The target was chorismate mutase.

Target sequence: MPVRGIRGATTATENTEEAITEATEDLLRELTQLNDLDVPEICFAYFTTTHDLTAEYPAYAARRLGWLEVPLLCGHDMDVTLPNPRGVRMCIRVLLLYNTPRPQSAMRFAYMRGAAAIKSDLESLRATLLP

Starting minibinder sequence: GYYVSFELFFENDTAEEVLAEKADFLDKYADRLTDKQRRDVEAKFDAMADAVAAGATYLYLSLDLYFDN

A model of the two together, with the target as the first chain:
Amino acid sequence: MPVRGIRGATTATENTEEAITEATEDLLRELTQLNDLDVPEICFAYFTTTHDLTAEYPAYAARRLGWLEVPLLCGHDMDVTLPNPRGVRMCIRVLLLYNTPRPQSAMRFAYMRGAAAIKSDLESLRATLLP
Amino acid sequence: GYYVSFELFFENDTAEEVLAEKADFLDKYADRLTDKQRRDVEAKFDAMADAVAAGATYLYLSLDLYFDN
Repeated sequence: MPVRGIRGATTATENTEEAITEATEDLLRELTQLNDLDVPEICFAYFTTTHDLTAEYPAYAARRLGWLEVPLLCGHDMDVTLPNPRGVRMCIRVLLLYNTPRPQSAMRFAYMRGAAAIKSDLESLRATLLP
Repeated sequence: GYYVSFELFFENDTAEEVLAEKADFLDKYADRLTDKQRRDVEAKFDAMADAVAAGATYLYLSLDLYFDN
């Protein structure tokens, strides 16, 4: 069974355990529904946060959803130090590796809350790169 | 409520397969959409199916929605 990649992102309203966990749970529920995920087939989940989120591991949300045997890892995003007043703050990203007979092109991604703004730029970039 | 952007790819799909994806999406999400949003989603999927029928082999669709909760 091939392994496919699935991306998602969201933002937390504040740097607290509760806000980080809630935002991450909602993102994981959305990706699960969107892709019909079967938790035993999730090989790996990698989470990153921007440096303004330090109060909790996003991976804890996956454990709360019953992803008890899924390997999980958390990190921070690469630090982009140049000022950008339009940058996405308080951002939680996830990369899932998932066992499925479906092709990579059948995987569906979700960008929620403040992270939906990142998605709007991606559509424009893909239009210039793909026919 | 909150904004969500769904990112969908189609590679070597048939028009029938695109329309099946439309049906699956609406089965999952129609109750969270306004009538206007539902029509917009339907039109976007229909445009993808038309492009495939005209010979497109690789397509990208972004569905940008607002959910009231």

Every structure and binding outcome here was predicted by computation, not measured.

## Round 1

The binder substitutions E21M+F25W+R32V+S62A were expected to hurt greatly, so the starting design remained the template. E21 and R32 had formed salt bridges with target R108 and E30, F25 had rested against target L34, and S62 had hydrogen-bonded to target K119. Methionine, valine and alanine cannot replace those polar links, a plausible cost, but the variant could not be placed reliably on the target.

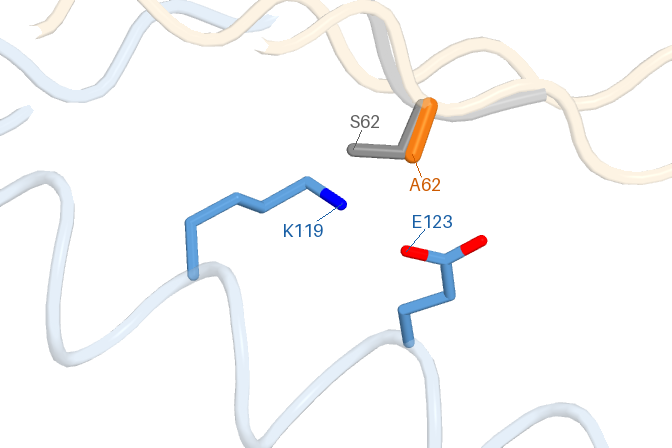
S62A, overlaid on the template's pose near target K119 and E123, with the old side chain gray, the new one orange and target residues blue. Here and below, any dashes link polar atoms that lie close in one sampled model; the text follows the consensus of the predictions, so the two can differ.

## Round 2

F6H+L8F+Y29L+R32P was also predicted to hurt badly, and its binding mode was uncertain. In the template, F6 lay against target L34 and A110, while Y29 and R32 both made polar contacts with target E30. The substitutions removed both of those polar groups, made position 6 less hydrophobic and put a proline in a helix. Any of these could have contributed.

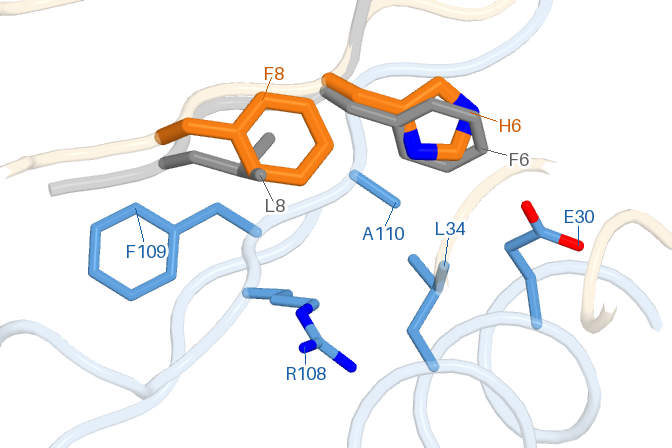
F6H and L8F beside target E30, L34, R108, F109 and A110.

## Round 3

With E7D+F9Y+T14D+K28R, a large loss in binding was expected, and no dependable complex emerged. Binder E7 had hydrogen-bonded to target Y111, F9 had leaned on target F109, and K28 had paired with target D36 while bonding to the backbone of target Q33 and L34. Even conservative replacements change reach and shape, which may have upset these contacts.

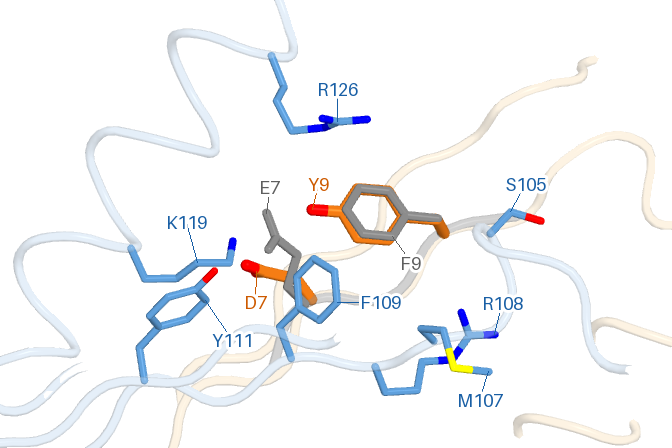
E7D and F9Y, overlaid on the template's pose near target S105, F109, Y111 and K119.

## Round 4

The single substitution E17Q was expected to help greatly, and the variant became the template. Position 17, in the binder's first helix, had no lasting contact with the target as either glutamate or glutamine. The change removed a negative charge while keeping the side chain's size, but the contacts did not explain the gain.

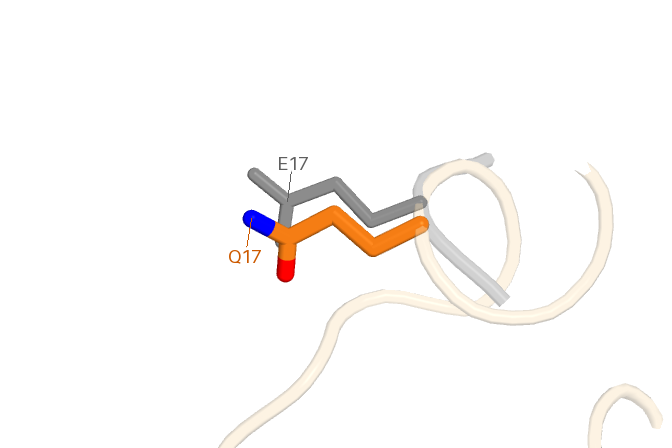
E17Q, with no target residue near enough to be drawn.

## Round 5

Y3N+S5V was predicted to help, and both substitutions were carried forward. These positions in the binder's first strand kept their backbone hydrogen bonds to target R113 and Y111. V5 added side-chain packing against target Y111, although binder E7 lost a bond to the backbone of target S120. Valine's branched shape suits a strand and may have contributed, but its effect was not separated from that of N3.

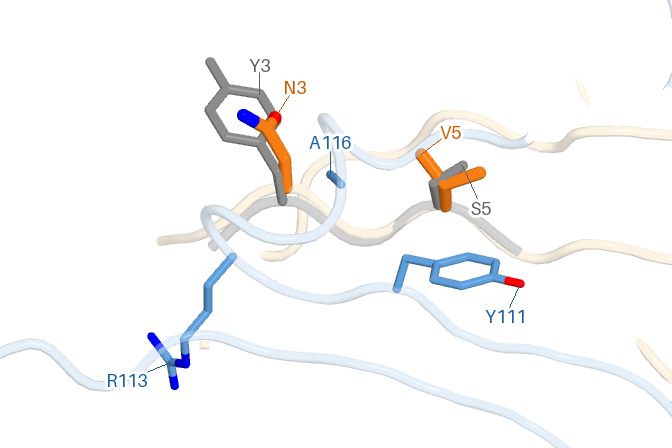
S5V and Y3N alongside target Y111, R113 and A116.

## Round 6

L8F was expected to make little difference, and the template kept leucine. Either side chain lay against target R108, and binder F25 picked up a contact with target L34. The larger ring apparently fitted without offering a net advantage.

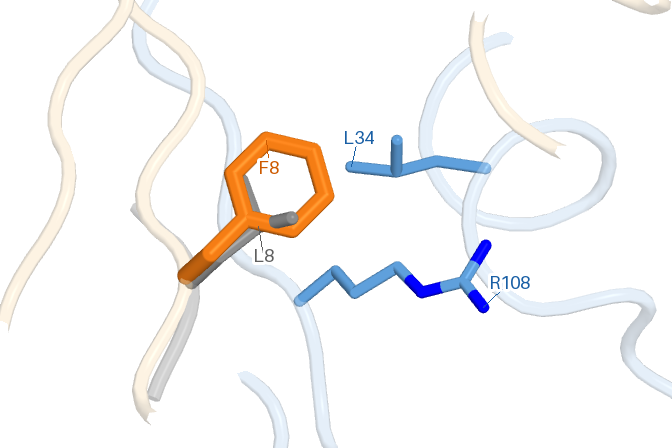
L8F near target L34 and R108.

## Round 7

For F6D+F10L+E21F+Y58H, the prediction was a severe loss, with no trustworthy placement of the binder. F6D put a charge where the ring had met hydrophobic target L34 and A110 and acidic target E30, while E21F removed the partner of target R108. These seemed likelier causes than the changes at binder F10 and Y58, which had only grazed the target.

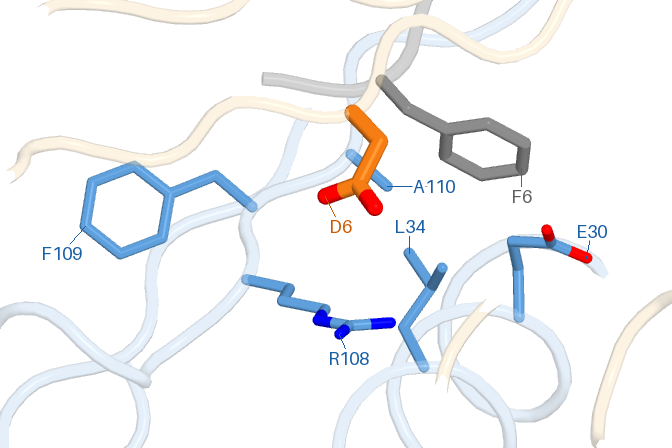
F6D among target E30, L34, R108, F109 and A110.

## Round 8

F6L+F9L+E11M+D24A was likewise expected to hurt greatly. Two binder rings were lost together: F6, which had covered target L34 and A110, and F9, which had touched target S105, F109 and L122. Leucine may have fitted these surfaces less well, but the modelled complex was too uncertain to show this or to exclude the other substitutions.

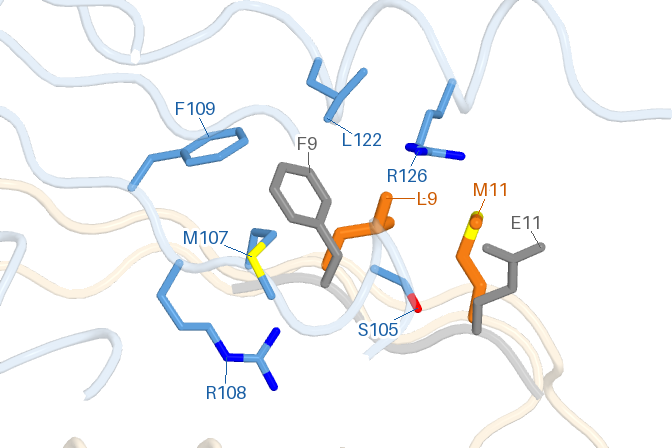
F9L and E11M, overlaid on the template's pose near target S105, R108, F109 and L122.

## Round 9

On its own, F9N was expected to hurt. Asparagine still touched target S105, but lost the packing against target F109 and L122 and the backbone hydrogen bond to target R108. Binder E7 also lost a bond to target S120. The small polar residue seemed to hold this end of the strand less securely.

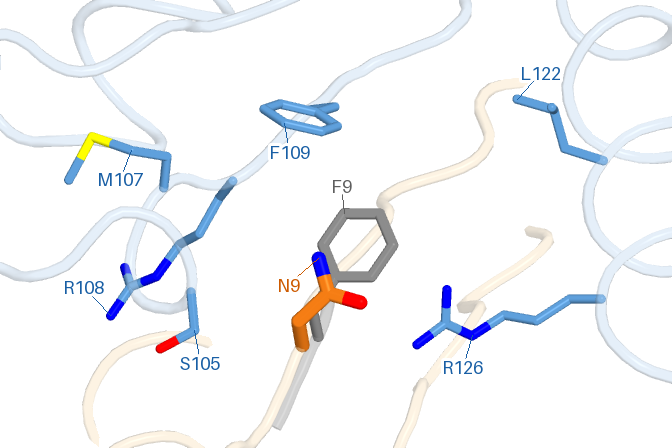
F9N beside target S105, R108, F109 and L122.

## Round 10

L8M+F9E+R39A+D46N left predicted binding about the same and was not adopted. M8 lay against target R108 as leucine had, and binder positions 39 and 46 made no persistent contact before or after. E9 lost target F109 but, unlike asparagine, retained the contact with target L122 and the backbone bond to target R108. This suggested that a ring was not essential at position 9 if the strand stayed seated.

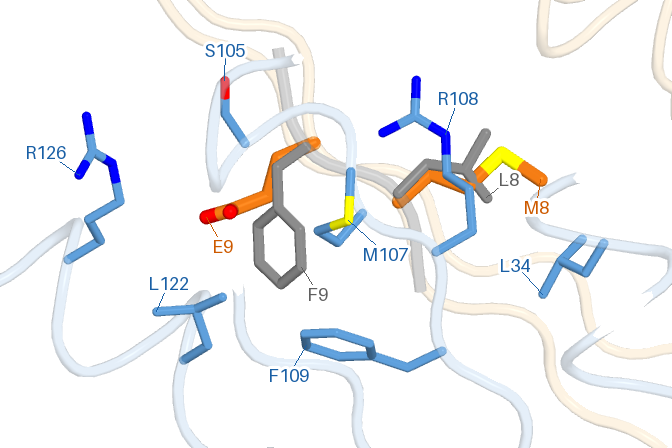
F9E and L8M near target L34, S105, R108, F109 and L122.

## Round 11

Together, E11R+D24V+Y60D+D68E were expected to help, and all four entered the template. In the binder's second strand, D60 traded tyrosine's packing against target L122 and E123 for a salt bridge with target R126. V24 removed a negative charge near target D36, R11 settled against target S105, and E68 stayed out of contact.

Elsewhere, binder Y2 gained contacts with target D26 and E30, while binder V5, F6 and E7 lost side-chain contacts with target Y111, E30 and R7, respectively. Better charge matching was a reasonable explanation for the net gain, though no substitution was tested alone.

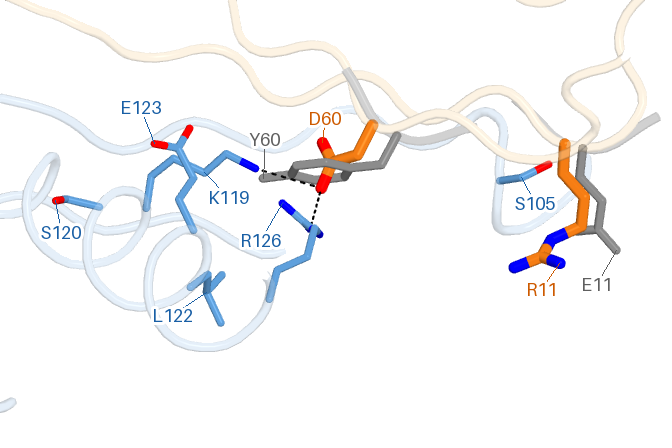
Y60D and E11R with target S105, L122, E123 and R126.

## Round 12

E21L+S62Y was predicted to hurt severely. L21 only brushed target R108, where glutamate had formed a salt bridge. Y62 lay against target K119 instead of hydrogen-bonding to it, and bonded to target R126. Binder Y2 also left target D26 and E30, with binder Y29 engaging the latter. The new contacts apparently could not make up for the lost polar pairings.

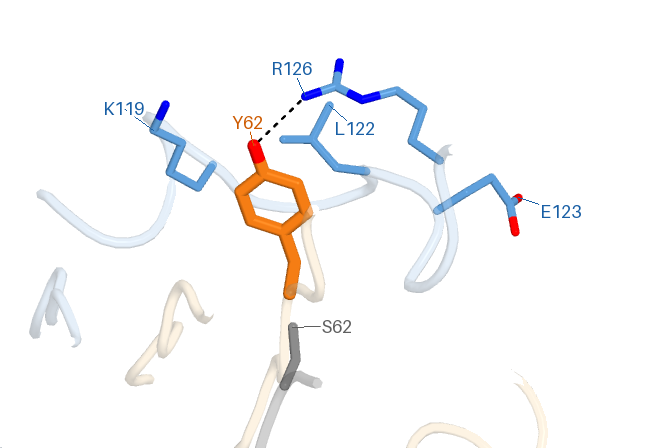
S62Y near target K119, L122, E123 and R126.

## Round 13

F6V+F9K+Y29I+D60E brought a large expected loss and no reliable binding geometry. The substitutions removed binder rings that had met target L34, F109 and Q33, and lengthened the acid paired with target R126. Reduced packing, or a lysine close to target arginines, could have been responsible.

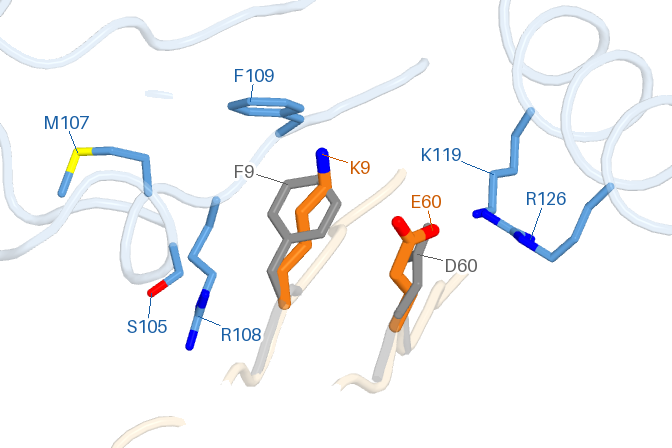
F9K and D60E, overlaid on the template's pose near target R108, F109, K119 and R126.

## Round 14

The combination L8M+F9G+N12D+D46N was expected to hurt. G9 scarcely reached target S105 and lost both the packing against target F109 and the backbone bond to target R108. Binder Y2 lost target D26 and E30 as well. Because L8M and D46N had been tolerated in round 10, and position 12 made no stable contact, flexible glycine was the likeliest cause.

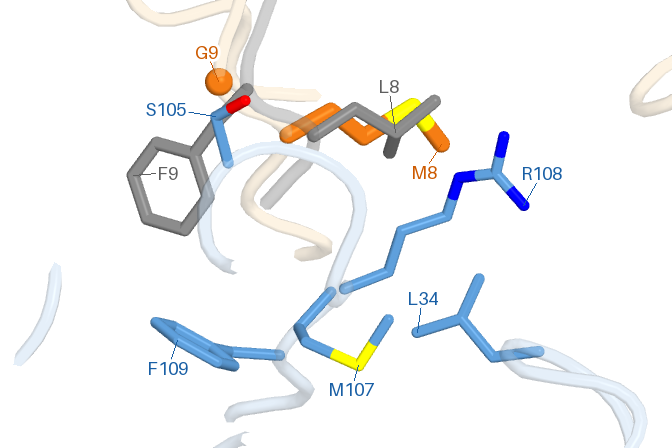
F9G and L8M beside target L34, S105, R108 and F109.

## Round 15

With F10M+Y29K, predicted binding fell sharply, and the binder's placement became unclear. F10 had only skimmed target R108, whereas Y29 had rested on target Q33 and hydrogen-bonded to the backbone of target L34. Losing the tyrosine was the more obvious explanation, though an effect of M10 on the binder's own fold remained possible.

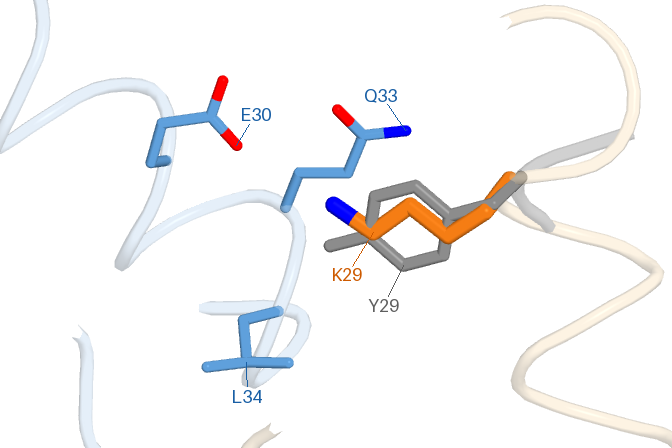
Y29K, overlaid on the template's pose near target E30, Q33 and L34.

## Round 16

Y2W+N3R was expected to hurt. Y2 had touched target D26, E30, M112 and R113 and hydrogen-bonded to that glutamate; tryptophan, bulkier and lacking the hydroxyl, kept only target M112. R3 preserved the backbone pairing with target R113 and reached target A116, but lost asparagine's additional bond to the R113 backbone. Both larger residues seemed to fit this end of the strand less closely.

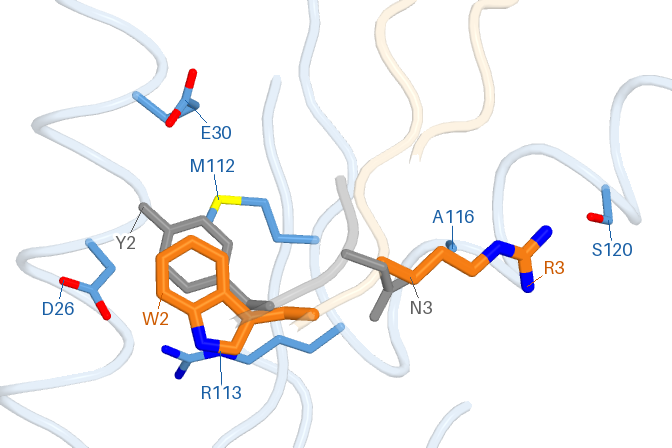
N3R and Y2W among target D26, E30, M112, R113 and A116.

## Round 17

V4L+F6V was predicted to hurt, leaving the template unchanged. L4 contacted target E30 and A110 instead of target M112, while the smaller V6 kept target L34 but no longer reached target A110. Binder Y2 lost target D26 and E30, and new contacts from binder V5 and Y29 apparently did not compensate. The placement of hydrophobic bulk along the strand seemed to matter.

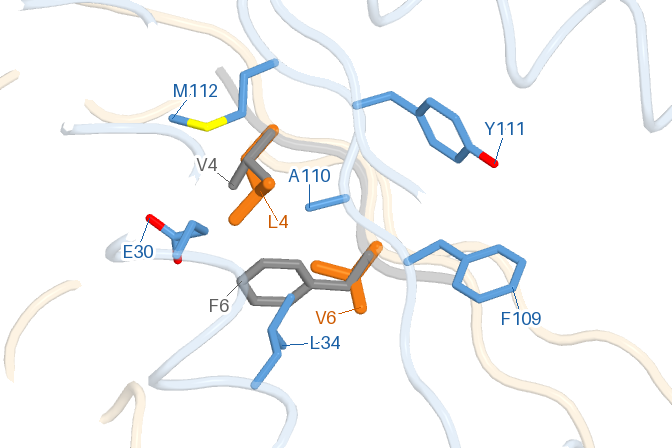
V4L and F6V near target E30, L34, A110 and M112.

## The final design

The best design came from round 11. It carried E17Q, Y3N+S5V and E11R+D24V+Y60D+D68E, and was predicted to bind far better than the start.

Final sequence: GYNVVFELFFRNDTAEQVLAEKAVFLDKYADRLTDKQRRDVEAKFDAMADAVAAGATYLDLSLDLYFEN

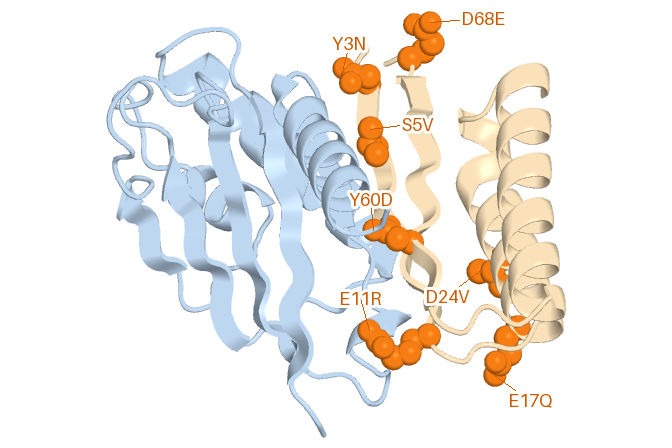
The final complex, with the target pale blue, the binder pale orange and side chains that differ from the start shown as orange spheres.

## What the predictions favored

The predictions favored a binder strand paired with the target's own, through backbone bonds from positions 3, 5 and 7 to target R113, Y111 and F109. Along it, they preferred tyrosine at 2 for target D26 and E30, compact valines at 4 and 5, phenylalanine at 6 for target L34 and A110, and glutamate at 7 for target Y111 and K119. Position 8 accepted leucine, phenylalanine or methionine. Position 9 did best with phenylalanine or glutamate, which preserved the backbone bond to target R108.

Around that strand, the favored design matched charges: binder E21 and D60 faced target R108 and R126, and binder K28 and R32 faced target D36 and E30. Binder Y29 rested on target Q33, the small S62 bonded to target K119, and positions 17 and 24 were uncharged.

The changes to avoid were asparagine or glycine at 9, smaller or polar residues at 6, extra bulk at 2 to 4, and loss of the polar groups at 21, 29, 32 and 62. Most of these appeared only in combination, so they were less certain individually than the predicted cost of F9N or the benefit of E17Q.